The target is the N-terminal phage integrase SAM-like domain-containing protein from Kitasatospora phosalacinea.

Target sequence: MLDAEYRGVYEDRTLRVGVFLYEWLEAKRPALAPNTWAGYRACIERDLVPAFGGMVLLDLRPKHIDAWVGAQLAAGRGSTIVHHAVAMLRGALNHAVRTWRLRYNPAKHSVPP

Starting binder: SPFPFYLGLNDKEYFKKEQKNLIKYIKNQKITDEKAIKDLVEAFLEIAASNRGGKPDKEAKKELLKEIKELQ

Co-folded model of the target and the binder:
């Protein structure tokens, strides 16, 4: 048996952030108005997936989010847009914690722009 | 949509721009603490390498840190 199974947390290193975000987005569909859902999808596809989508979910850390936020602000992205993207990532990662895919939310204490 | 394949098509140009934006951020915020700079550079290179399934290039790290130091 794997050590992770005996510790009560299954580690799935094949799950990438992008795949998780799309799964989360589909799970949100019944709870969201269609225009709101489309806005979530746009943020995921435009902002989050290009940056983090290929990263293994278990490898995502606060430092990665902070570095990305800094780069976005320096590129002239509006702080409201960047703040919205981070908040969406934080909400999705809360679900990853609730479903035992992460022990902690790496976006929980990200500095707001 | 073919999510991992999609990222592979554009990740080189995307991260080339993002590297310049990170350097600009460090300069604009007047970040001079060597540990803070190292941490930001390492985090960025980890993100960029993950889309290729690899680890950060040690020489790319050295060159980026040198470039930032020369701008201080």

All structures and binding outcomes here are computed predictions, not measurements.

## Round 1: Y25→E

Y25, in the binder's first helix, rests against target G70. Given Y25→E, the model expects greatly diminished binding. The glutamate reaches target G70 and A74, but a charged group is probably a poor cover for the backbone that glycine leaves exposed.

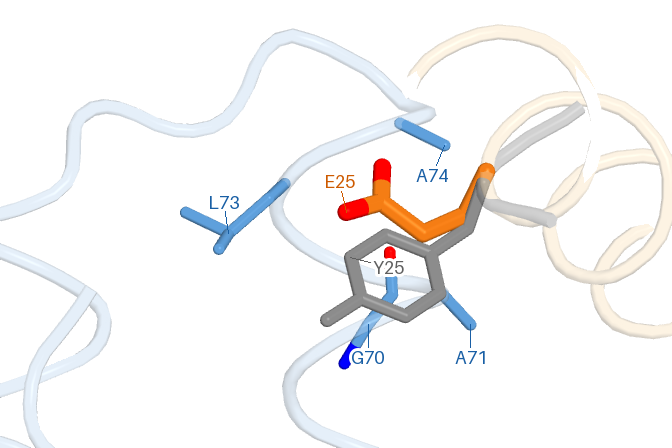
Y25→E beside target G70, A71, L73 and A74, with the old side chain gray, the new one orange and target residues blue. Throughout, dashed lines are the polar contacts of just the one model drawn; some don't hold up in repeat predictions, and the text doesn't count them.

## Round 2: E18→Y + E46→Q

Binder E18, in the first helix, hydrogen-bonds to target Q72. E46, in the second, forms a salt bridge with target K63 and a hydrogen bond with H64. Predicted affinity falls far below the parent sequence's. The model cannot place this binder reliably, and either substitution could be responsible.

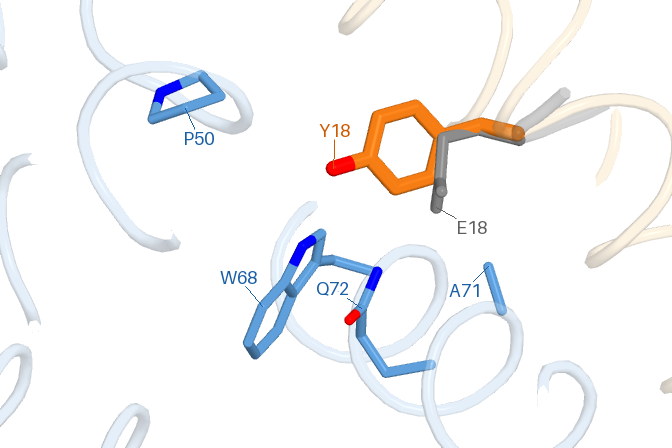
E18→Y near target P50, W68, A71 and Q72.

## Round 3: L7→Y + E46→Q

The binder's loop residue L7 has no lasting target contact, while E46 engages target K63 and H64. Together, the substitutions severely compromise predicted affinity. No dependable bound structure emerges. Losing the E46 charge, as in round 2, is the suspected cause, though neither round isolates it.

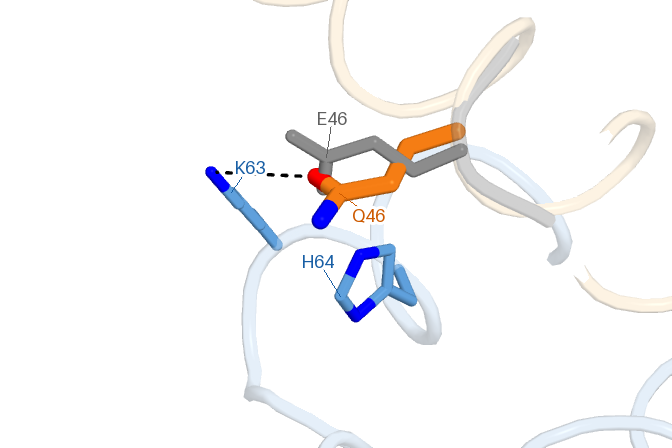
E46→Q beside target K63 and H64.

## Round 4: F15→M + L22→Y

In the binder's first helix, F15 sits against target A51, and L22 grazes A67 and A71. The variant is predicted to underperform the parent sequence badly. Its placement is uncertain, so lost aromatic packing at 15 and crowding at 22 are both only possibilities.

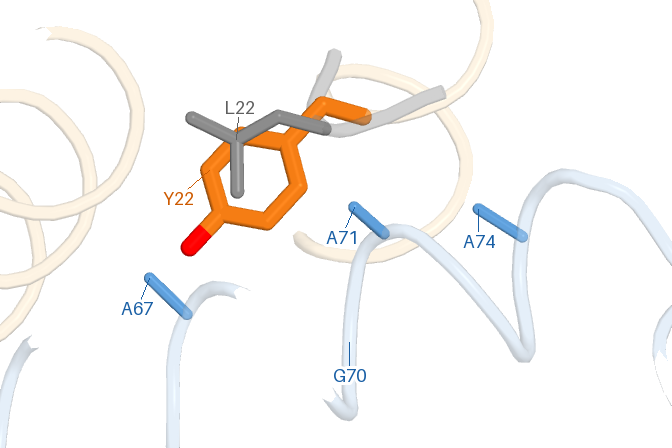
L22→Y near target A67, G70, A71 and A74.

## Round 5: E18→Q

Binder E18 again starts from its hydrogen bond to target Q72. The resulting design is predicted to bind more tightly, and it becomes the parent sequence. Glutamine keeps the bond, so the benefit may come from removing a charge that is costly to bury beside a neutral partner.

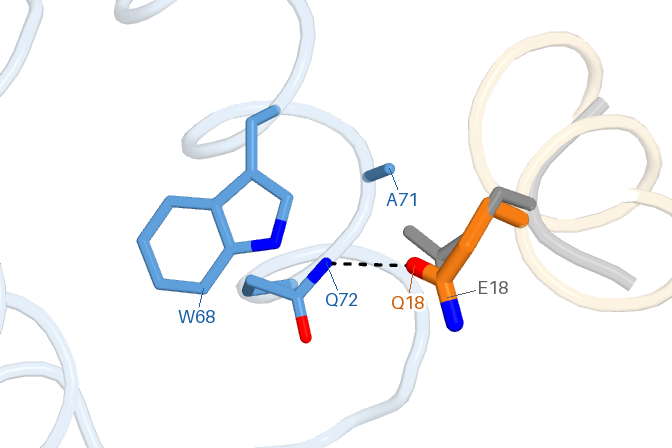
E18→Q beside target W68, A71 and Q72.

## Round 6: E46→S

Binder E46 pairs with target K63 and H64. With serine there, the model expects much weaker binding. The H64 hydrogen bond survives, but the salt bridge goes and the binder shifts, separating its F15 from target A51 and its I47 from target F52. The charge pair appears to anchor the interface, consistent with rounds 2 and 3.

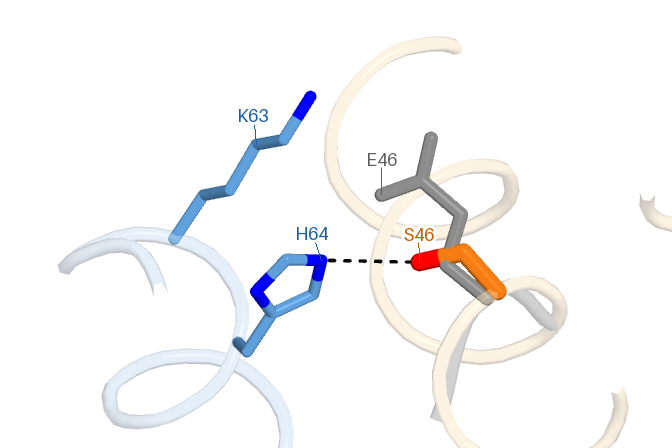
E46→S beside target K63 and H64.

## Round 7: F5→K + A43→G

Binder F5 lies in a loop with no persistent target contact, and A43, in the second helix, presses against target K63 and H64. Predicted affinity improves on the parent sequence, and both substitutions are carried forward.

K5 also makes no stable contact, and G43 only brushes target K63, H64 and A67. However, binder L22 now packs against target A67, L40 reaches D66, and E42 gains a salt bridge with K63. Removing the methyl group may let the helices settle closer, but neither substitution is tested alone.

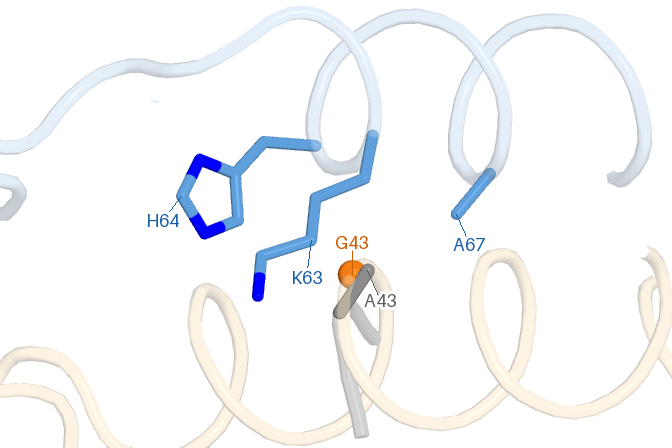
A43→G beside target K63, H64 and A67.

## Round 8: L40→W + E46→R

In the binder's second helix, L40 lies against target D66 and A67, and E46 pairs with K63 and H64. This combination sharply compromises predicted affinity. The model finds no trustworthy arrangement. Arginine would be expected to repel target K63, and tryptophan may be too bulky, but their effects cannot be separated.

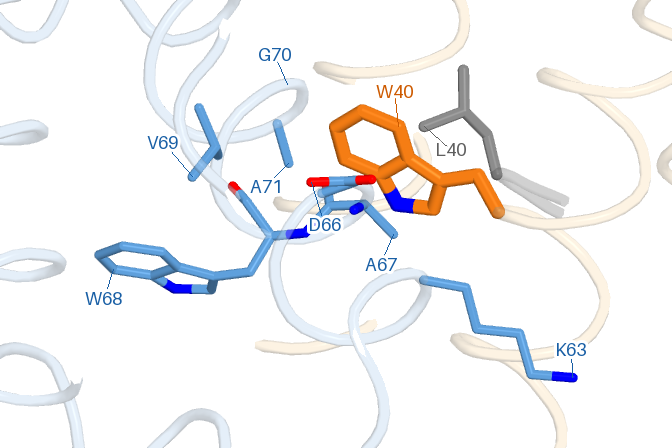
L40→W, with the variant laid onto the earlier design's pose, near target K63, D66, A67 and G70.

## Round 9: G8→A

G8 is a binder loop residue without a consistent target contact. The variant's predicted binding parallels that of the parent sequence, which stays in place. Alanine gains no contact, which probably explains the indifference.

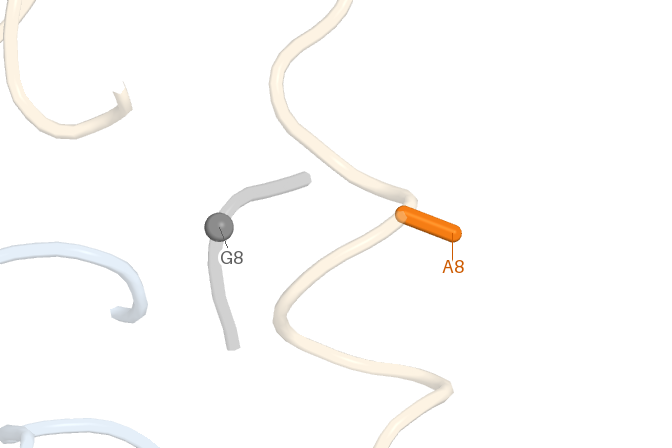
G8→A, with the old binder laid onto the new pose and no target residue close enough to draw.

## Round 10: I47→T

I47, in the binder's second helix, packs against target F52, M55 and H64. The variant is predicted to bind about as tightly as the parent sequence and is not kept. Threonine retains F52 and M55 but loses H64, and binder S50 leaves target G54. New hydrogen bonds from binder N51 to the backbone of target A51 and G54 may compensate.

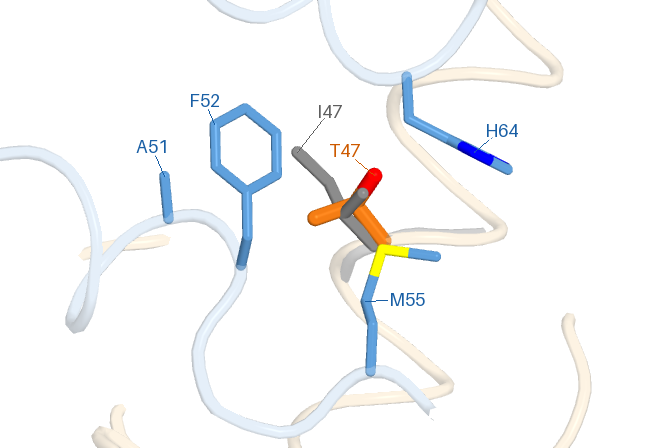
I47→T among target A51, F52, M55 and H64.

## Round 11: L22→W + G43→S

Binder L22 rests on target A67, while G43 skims K63, H64 and A67. Given both substitutions, the model expects far poorer binding. No reliable complex is predicted. Each adds bulk near the same target helix and could push the binder away. Round 4 also puts an aromatic at 22, but likewise as one of a pair.

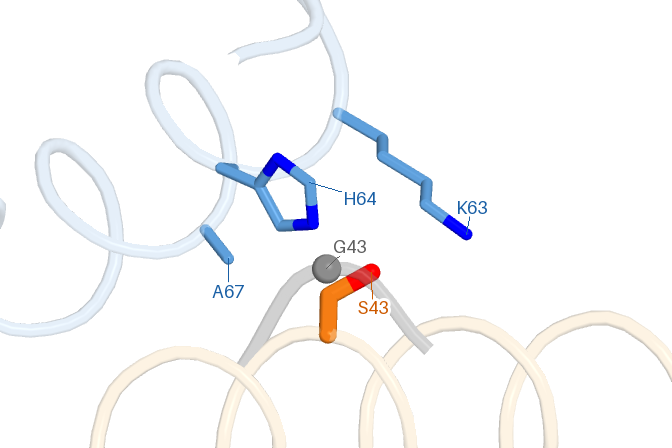
G43→S near target K63, H64 and A67.

## Round 12: Y25→T

Binder Y25 covers target G70. Predicted affinity declines from the parent sequence. Threonine still touches G70 and hydrogen-bonds to the backbone of target G70 and A74. Binder Q18 gains target A71, but L22 moves from target A67 to G70, and K24 loses its bond to the A74 backbone. Together with round 1, this suggests that the broad ring matters more than added polar contacts.

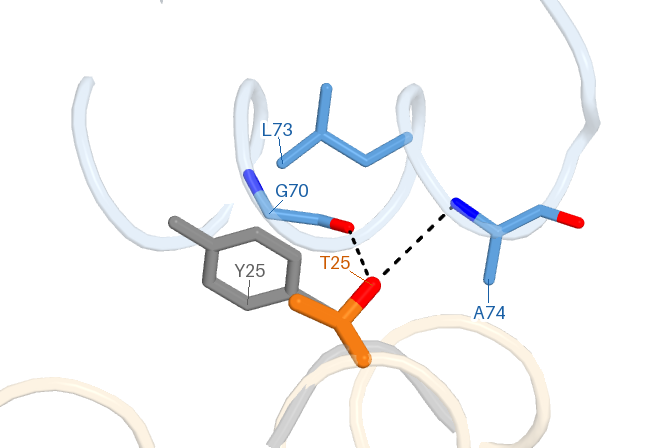
Y25→T beside target G70, L73 and A74.

## Round 13: Y6→W

The binder's loop residue Y6 makes only glancing contact with target Y22 and V49. Introducing tryptophan leaves predicted affinity essentially conserved, and the parent sequence stands. The larger ring touches the same residues just as lightly, so it probably buries little extra surface.

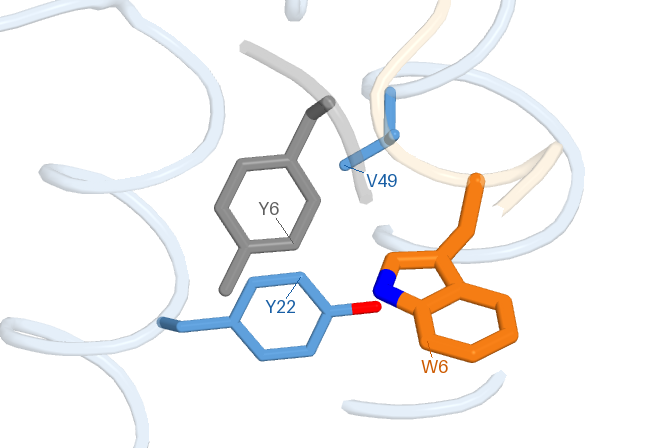
Y6→W near target Y22 and V49, with the old binder laid onto the new pose.

## Round 14: F15→M

Binder F15 packs against target A51. The variant is predicted to underperform the parent sequence. Methionine merely grazes target P50. Binder F3 picks up target Y22, but I47 loses target M55 and S50 loses G54. A rigid ring seems to brace this end of the interface better than a flexible chain.

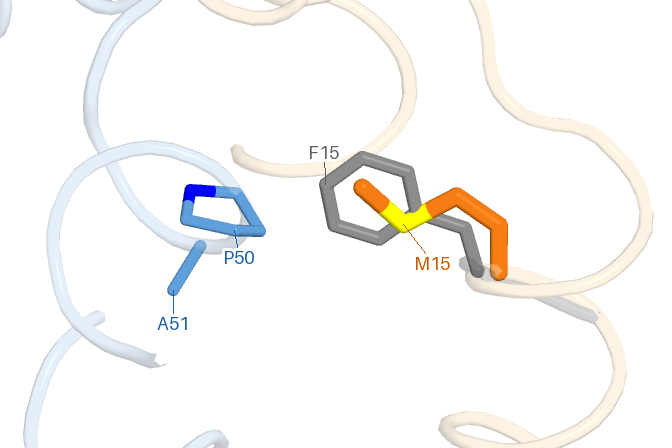
F15→M beside target P50 and A51.

## Round 15: L40→I

Binder L40 contacts target D66 and A67. The resulting design is predicted to bind more loosely than the parent sequence. Isoleucine only just reaches A67, and the salt bridge between binder E42 and target K63 disappears. Branching closer to the backbone likely denies it leucine's reach.

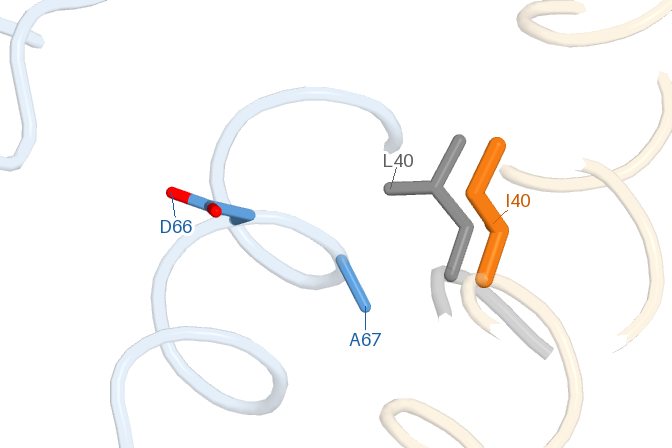
L40→I beside target D66 and A67.

## Round 16: N21→F

N21, in the binder's first helix, lies against target A71 and A75. With phenylalanine, the model expects roughly unaltered binding, so the substitution is dropped. The ring keeps both contacts and adds target A74. The contacts do not explain why this brings no gain.

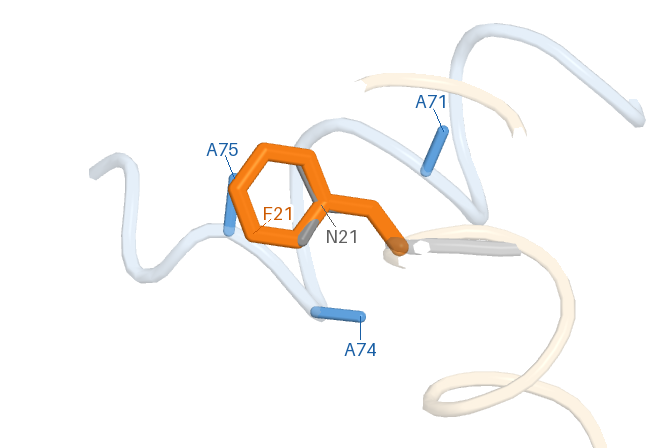
N21→F against target A71, A74 and A75.

## Round 17: F15→W + Q18→V

Binder F15 sits on target A51, and Q18 hydrogen-bonds to target Q72. Predicted affinity shows no clear departure from the parent sequence, which is retained.

Tryptophan keeps A51, while valine gives up Q72 and lightly touches target A71. Binder N51 gains backbone hydrogen bonds to target A51 and G54, but Y14 loses target A51 and S50 loses G54. Gains and losses may cancel, and the Q72 bond appears dispensable in this combination.

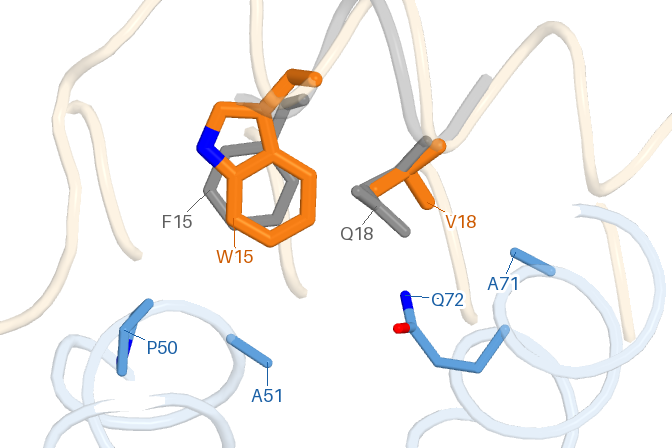
F15→W + Q18→V near target P50, A51, A71 and Q72.

## The best design

The best design comes from round 7 and carries F5→K + E18→Q + A43→G. Its interface is modelled with confidence, and it is predicted to bind far better than the starting binder.

Final binder: SPFPKYLGLNDKEYFKKQQKNLIKYIKNQKITDEKAIKDLVEGFLEIAASNRGGKPDKEAKKELLKEIKELQ

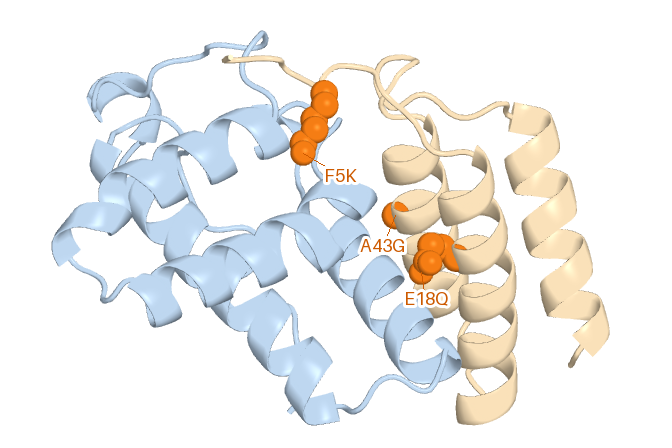
The final complex, with the target pale blue, the binder pale orange and the side chains that differ from the start as orange spheres.

## What this target wants

The predictions favor two binder helices laid against target residues 63–75 and the neighboring P50–M55 stretch. Target K63 wants acidic partners: binder E46, which also bonds to H64, and E42. Every variant lacking E46 has much weaker predicted binding, although only serine is tested alone.

Over the target's small residues, the model prefers rings at binder positions 25 (on G70) and 15 (on A51), and leucine at 40 (on D66 and A67). Neutral glutamine beats glutamate at 18, facing target Q72. Binder Y14, against target P50, A51 and W68, and K24, against A74, also hold contacts but are never varied.

Paired substitutions tentatively favor glycine at binder position 43 and argue against aromatics at 22. The predictions also discourage glutamate or threonine at 25, methionine at 15 and isoleucine at 40. Positions 6, 8, 21 and 47 accept the substitutions tried without predicted benefit, so extra contact alone is no reason to expect tighter binding.